# Reshaping a minibinder for a YokE-like PH domain

The starting design is a 69-residue minibinder that lays two helices across the loops and strands of its target, a YokE-like PH domain-containing protein from Jeotgalibaca.

Target: MGLILTIDEIHEHMEGLGLLNEQTSKSLLYGQVMPTTGQWLFFGNYALLAKGAYYVFAMEEERIILIPLGKMSGKINKKVDPIFIPFDELEEIKIKGGLMHSVTFLSQENELTLKFAKHGLGMKWHKENLERTMADIHQLADRANNHG

Starting design: NELEREIFAVVKFLFKYEDPELSAAFSEFDDALLRVVEDGDLSPRSIRRFARALREMRRVFRRARRRYQ

Predicted starting complex, target first:
């Protein structure tokens, strides 16, 4: 049970979109799309991303899913479709440690940085999934970075 | 409700400023909260830990807001 955004709210929304399964449900994290230095250049699927906005992050076998949250409410923004990032578009993934995990996904056309808190944020599902999902992101980074 | 809004305000603040003191206070509060709410531990010790952690988080949050205005 999360006090800000509950796992049931996420599951209900994802199920209605056909996105809920064993893999996606176990990967869920709460994160923020960070502004980059300079101009934000988002193309294709990334063009729907709101700079500084919050998202529920999920992973499928071959893509990332970003579910937008309302800026004021912190609840799922049902008026905005999820954003999908296929793994095969990713050329490099940079992971920085600190007080938070900072993950930068690099493709030919886009640079996307997400921040994930290292603590639960009052959302048990985030705390439970954090270690596993970060390990999966590191594995994805190893795969992408060694594709040469 | 009011506690949820307060937690969300602290979370947004931590994403923006990454204040180490507030992060530590929030982490202790988060652990104490989850122990009571999710684990169902309603022992007097756990309730006192939660109350203390909430009070400390609030104190640290006020100080952090003054620091970064």
């Amino acid at each position: 049970m999360g006090l800000i955004l509950t796992i049931d709210e996420i599951h209900e929304h994802m199920e209605g979109l056909g996105l809920l399964n064993e893999q996606t449900s176990k990967s869920l994290l709460y994160g923020q799309v960070m502004p980059t230095t300079g101009q934000w250049l988002f193309f294709g699927n990334y063009a729907l991303l709101a700079k500084g906005a919050y998202y529920v992050f999920a992973m499928e076998e071959e893509r990332i899913i970003l579910i937008p949250l309302g800026k004021m409410s912190g609840k799922i923004n049902k008026k905005v479709d999820p954003i999908f990032i296929p793994f095969d578009e990713l050329e490099e993934i940079k992971i920085k440690g600190g007080l938070m995990h900072s993950v930068t996904f690099l493709s030919q056309e886009n640079e996307l940085t997400l921040k994930f808190a290292k603590h639960g944020l009052g959302m048990k599902w985030h705390k439970e999934n954090l270690e596993r999902t970060m390990a999966d992101i590191h594995q994805l980074a190893d795969r992408a970075n060694n594709h040469g | 409700n009011e506690l949820e809004r307060e937690i969300f305000a602290v979370v947004k603040f931590l994403f923006k400023y990454e204040d180490p003191e507030l992060s530590a206070a929030f982490s202790e509060f988060d652990d104490a909260l989850l122990r009571v709410v999710e684990d169902g531990d309603l022992s007097p010790r756990s309730i006192r830990r939660f109350a203390r952690a909430l009070r400390e988080m609030r104190r640290v949050f006020r100080r952090a807001r003054r620091r970064y205005q």

All structures and binding changes here are computed, not measured. Each design modifies the current lead, the best so far, which is initially the starting design.

## E18Y

The binder's loop residue Glu18 touches target Leu99 and Met100 and forms a salt bridge with Lys115. Does E18Y strengthen predicted binding?

No, it gets weaker. The variant cannot be placed reliably, perhaps because tyrosine forfeits the charge pair.

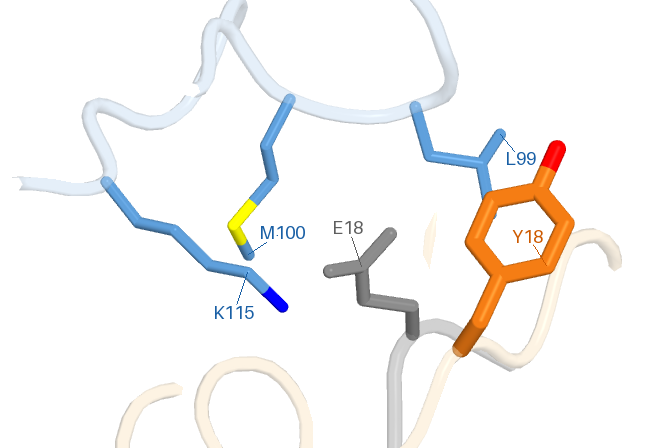
E18Y, overlaid on the earlier pose, near target Leu99, Met100 and Lys115 (old side chain gray, new orange, target blue). Only one of the repeated predictions is pictured each time, with dashes for its possible hydrogen bonds; the text follows the consensus of the predictions, so the two can differ.

## E4Y

Glu4, in the binder's first helix, rests against target Leu3. Would E4Y hurt the modelled grip?

No, it should hold steady. Tyrosine adds contacts with target Ile4 and Lys75 and a hydrogen bond to the Ser73 backbone, without evident benefit.

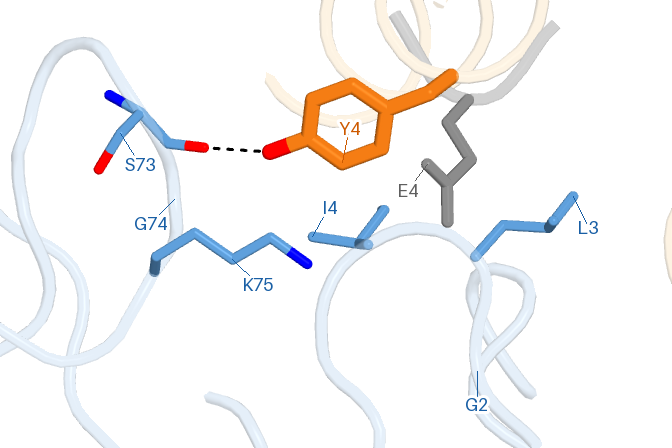
E4Y beside target Leu3, Ile4, Ser73 and Lys75.

## E38I

Glu38, in the binder's second helix, meets target Met1 and Lys124. Would E38I be worth keeping?

No, predicted binding declines. The pose becomes uncertain; an acid probably suits the neighboring lysine better than a hydrocarbon does.

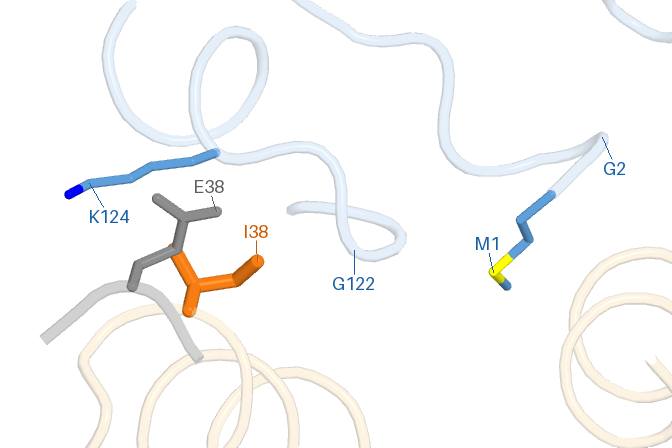
E38I near target Met1 and Lys124.

## F8V

Phe8, in the binder's first helix, lies against target Ile4 and Gly74. Does F8V strengthen computed binding?

No, it stays about the same. Valine retains only Ile4, suggesting the ring is dispensable.

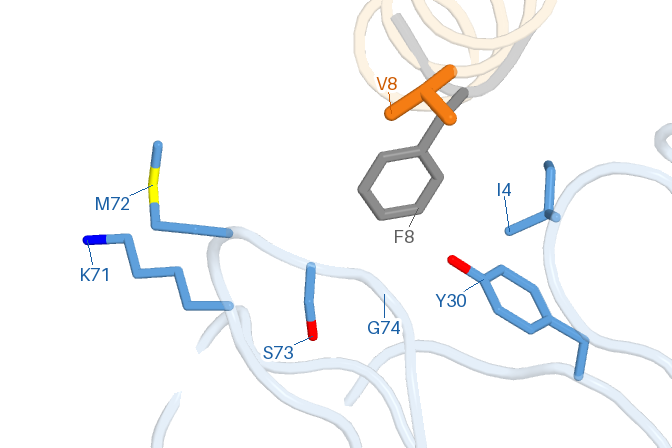
F8V with target Ile4 and Gly74.

## D30L

From the binder's second helix, Asp30 hydrogen-bonds to the backbone of target Gly120 and Gly122. Would D30L hurt the predicted grip?

Yes, it would weaken it. No dependable pose emerges, plausibly because leucine's side chain cannot make those bonds.

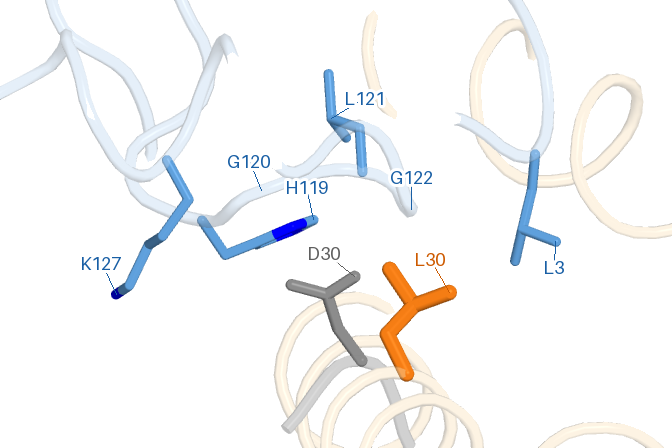
D30L facing target Gly120, Leu121 and Gly122.

## L33N

Leu33, in the binder's second helix, contacts target Leu3. Is L33N worth adopting?

Not especially; modelled binding barely changes. Asparagine only grazes that leucine, so the contact seems to matter little.

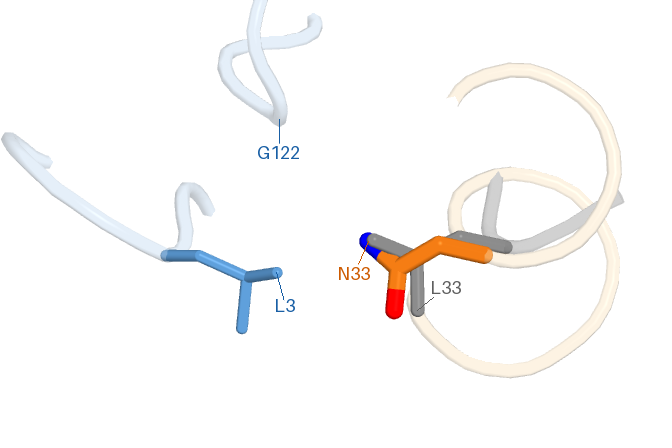
L33N near target Leu3 and Gly122.

## L33A and L34G

Binder Leu33 and Leu34 touch target Leu3 and Lys124, respectively. Does trimming them to alanine and glycine strengthen predicted binding?

No, it stays much the same. Neither keeps a stable target contact, suggesting both positions are peripheral.

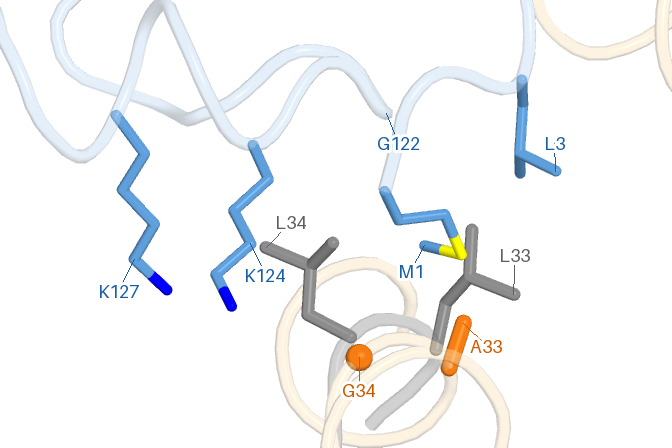
L33A and L34G with target Leu3, Lys124 and Lys127.

## F15K

Phe15, in the binder's first helix, nestles among target Tyr30, Gln32, Tyr54, Met100, Lys115 and Leu121. Would F15K hurt the computed grip?

Yes, severely. The binder has no convincing placement, probably because a charge replaces the ring in a largely nonpolar pocket, beside another lysine.

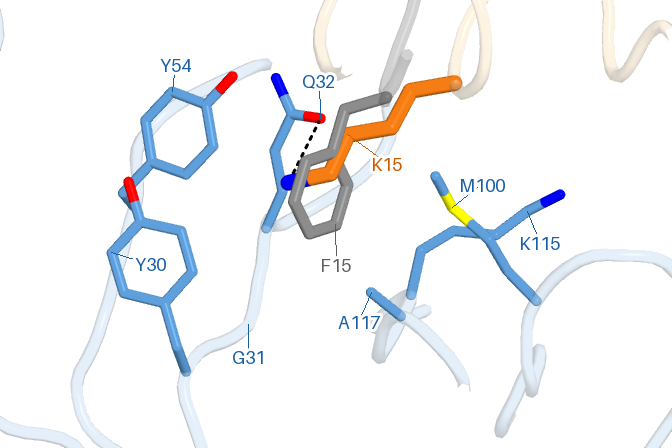
F15K among target Tyr30, Gln32, Tyr54, Met100 and Lys115.

## S27Q

Ser27, in the binder's second helix, just brushes target His119. Would S27Q be worth keeping?

Not especially; predicted binding hardly moves. Glutamine settles against the histidine while binder Phe15 loses touch with target Leu121, possibly offsetting any gain.

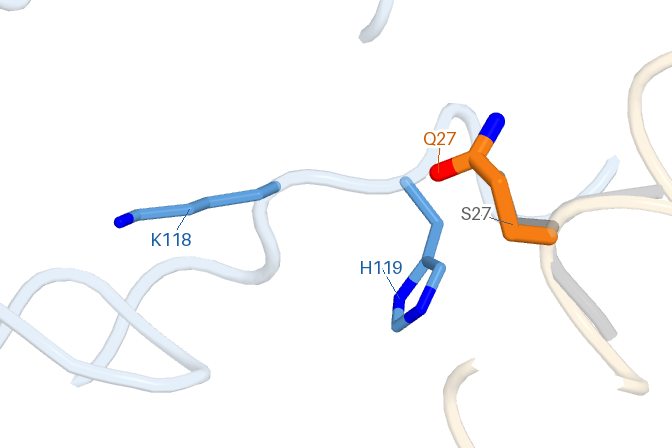
S27Q beside target Lys118 and His119.

## S27A

Does S27A, at the same glancing contact with target His119, strengthen modelled binding?

No, it stays about level. Alanine also rests on the histidine, so closer contact here apparently adds little.

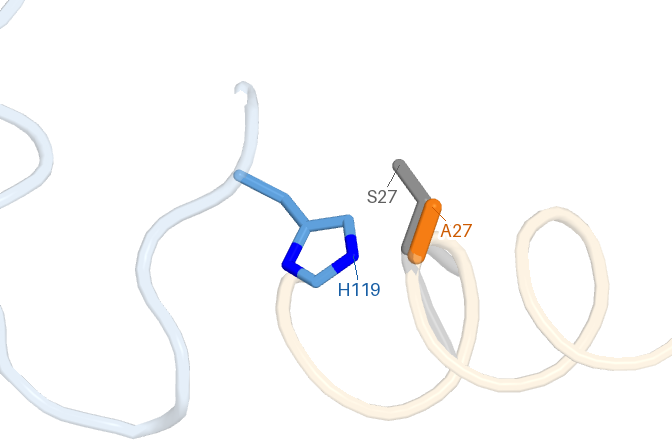
S27A beside target His119.

## E4R

Binder Glu4 still leans on target Leu3. Would E4R hurt the predicted grip?

No, it would improve it, and this design becomes the current lead. Arginine hydrogen-bonds to the backbone of target Leu3, Ile4 and Ser73, whereas tyrosine bonds only to Ser73. That wider network likely outweighs repulsion from nearby target Lys75.

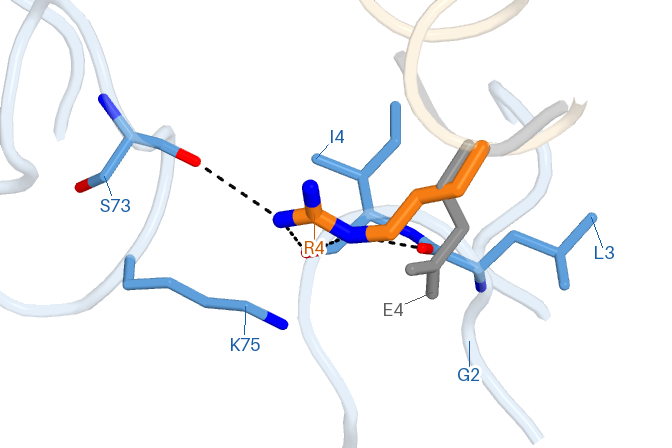
E4R with target Leu3, Ile4, Ser73 and Lys75.

## F8W and E38R

Binder Phe8 touches target Ile4 and Gly74; binder Glu38 meets target Lys124 and hydrogen-bonds to the Met1 backbone. Are F8W and E38R worth adopting together?

No, predicted binding falls sharply, leaving no trustworthy pose. Tryptophan may crowd its site, or arginine may repel the lysine; the effects cannot be separated.

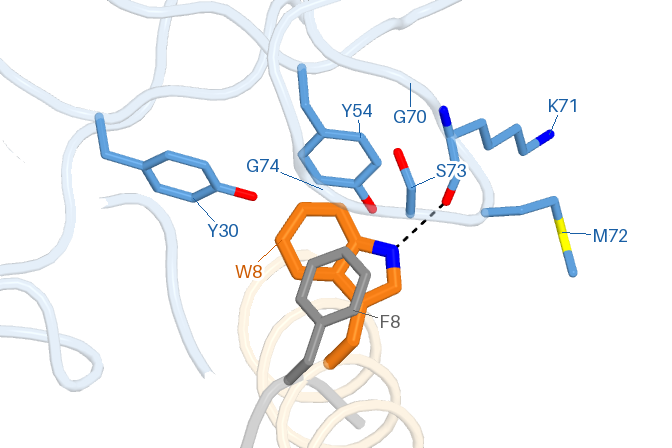
F8W near target Tyr30, Tyr54 and Gly74.

## F26V

Phe26, in the binder's second helix, covers target His119 and Leu121. Does F26V strengthen computed binding?

No, it stays about the same. Valine scarcely reaches Leu121, but binder Ser27 now meets target His119, perhaps compensating.

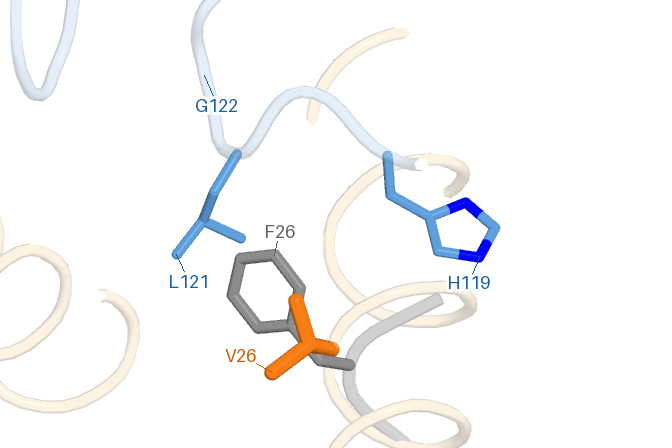
F26V facing target His119 and Leu121.

## P20V

Pro20, early in the binder's second helix, sits against target Leu99. Would P20V hurt the modelled grip?

No, it should hold. Valine only skims the leucine, and binder Ser23 takes up the contact, which may cover the loss.

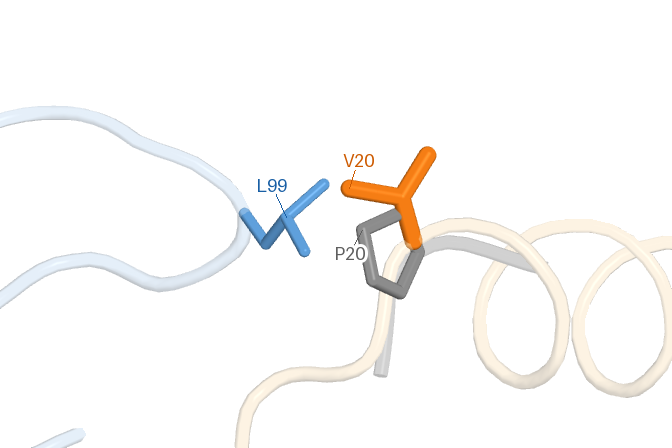
P20V beside target Leu99.

## F8V and K12L

Binder Phe8 contacts target Ile4 and Gly74. One turn along, Lys12 lies on target Tyr54 and hydrogen-bonds to the Lys71 backbone. Would F8V with K12L be worth keeping?

No, predicted binding declines, and the placement is uncertain. Since F8V alone is neutral in the starting design, suspicion falls on losing the lysine and its hydrogen bond.

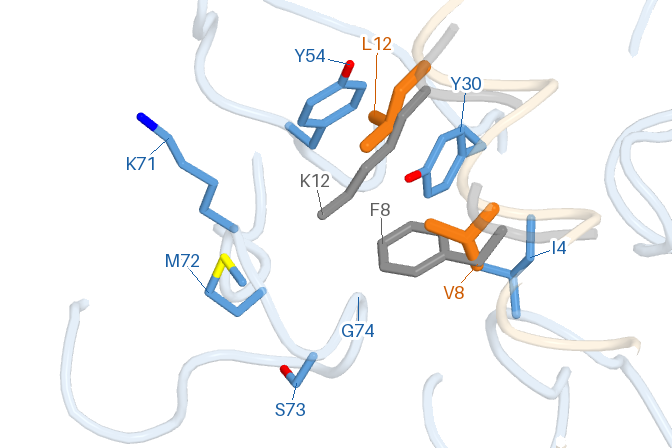
F8V and K12L with target Ile4, Tyr54 and Lys71.

## F29W

Phe29, in the binder's second helix, makes no lasting target contact. Does F29W strengthen predicted binding?

Yes, and it joins E4R in the current lead. Tryptophan reaches target Leu3 and Gly122, and binder Ser27 gains contact with target His119. The larger ring probably fills a gap.

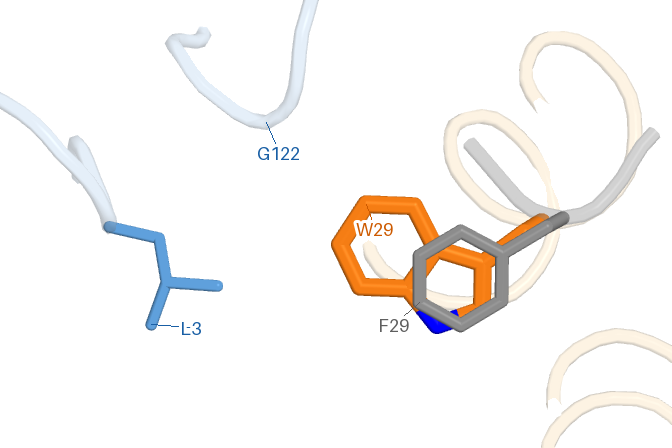
F29W near target Leu3 and Gly122.

## K12V and F26Y

Binder Lys12 rests on target Tyr54, and binder Phe26 on target His119 and Leu121. Would K12V with F26Y hurt the computed grip?

Yes, greatly, and no reliable pose remains. Valine may be too short, or tyrosine's hydroxyl poorly accommodated; neither substitution is tested alone.

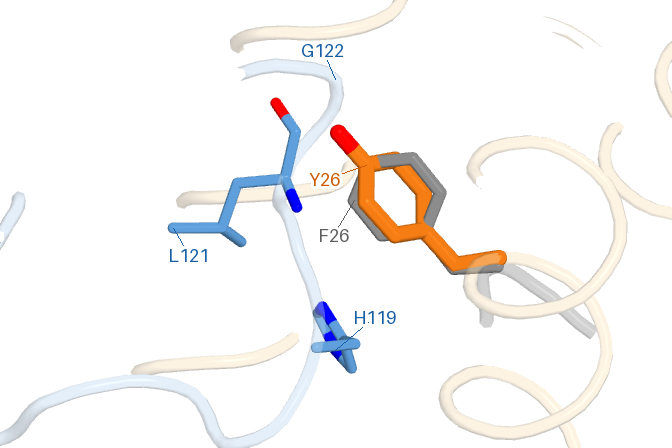
F26Y facing target His119, Leu121 and Gly122.

## F8L and E38D

Binder Phe8 now touches target Ile4, Ser73 and Gly74, while binder Glu38 meets target Met1 and forms a salt bridge with Lys124. Are F8L and E38D worth adopting?

Yes, predicted binding improves, and both enter the current lead. Leucine keeps the Ile4 contact and aspartate the salt bridge. Binder Val11 gains target Tyr30, and binder Lys12 regains its bond to the target Lys71 backbone. Smaller side chains may let the helices seat better, though neither earns separate credit.

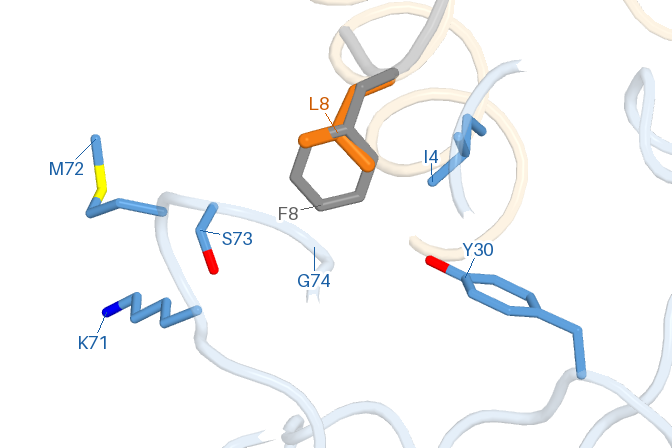
F8L among target Ile4, Tyr30, Lys71 and Gly74.

## S23N and L33H

In the binder's second helix, Ser23 grazes target Leu99 and His119, and binder Leu33 now touches target Met1. Do S23N and L33H strengthen modelled binding?

Yes, and both are carried forward. Asparagine lies against target Leu99 and hydrogen-bonds to His119, while the new histidine only brushes target Gly122. Binder Leu14 reaches target Met100, and binder Asp30 adds a bond to the target Leu121 backbone and a salt bridge with Lys127. These polar links plausibly explain the gain, which belongs to the pair.

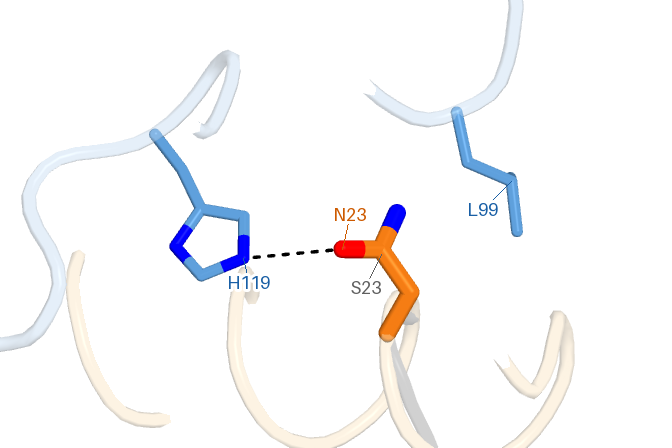
S23N with target Leu99 and His119.

## What this target wants

The best design overall combines E4R, F8L, S23N, F29W, L33H and E38D, and is predicted to bind far better than the start.

Final design: NELRREILAVVKFLFKYEDPELNAAFSEWDDAHLRVVDDGDLSPRSIRRFARALREMRRVFRRARRRYQ

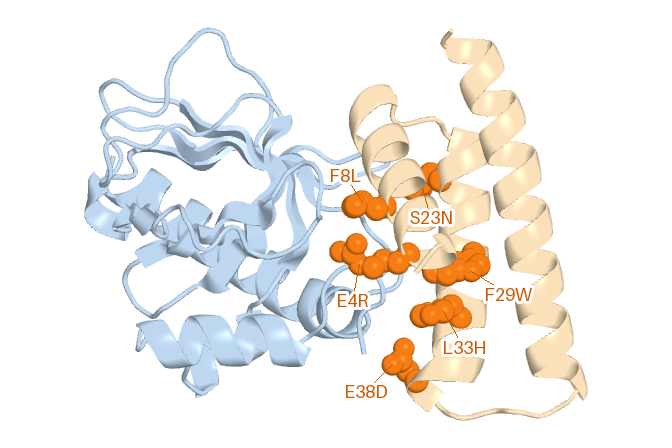
The final complex, with the target pale blue, the binder pale orange and substituted side chains as orange spheres.

The predictions favor a nonpolar center, with binder Phe15 in the pocket around target Tyr30, Tyr54 and Met100, and binder Trp29 reaching target Leu3. Around it, they favor side chains that hydrogen-bond to the backbone of target loops: binder Arg4, Asp30 and probably Lys12. Acids suit binder positions 18 and 38, facing target Lys115 and Lys124. Binder Leu8 with Asp38, and Asn23 with His33, are supported only as pairs.

Binder positions 20, 26, 27, 33 and 34 tolerate some change. The predictions argue against lysine at 15, hydrophobic replacements for the acids at 18, 30 and 38, and, less certainly, replacing Lys12 or introducing Trp8, Tyr26 or Arg38.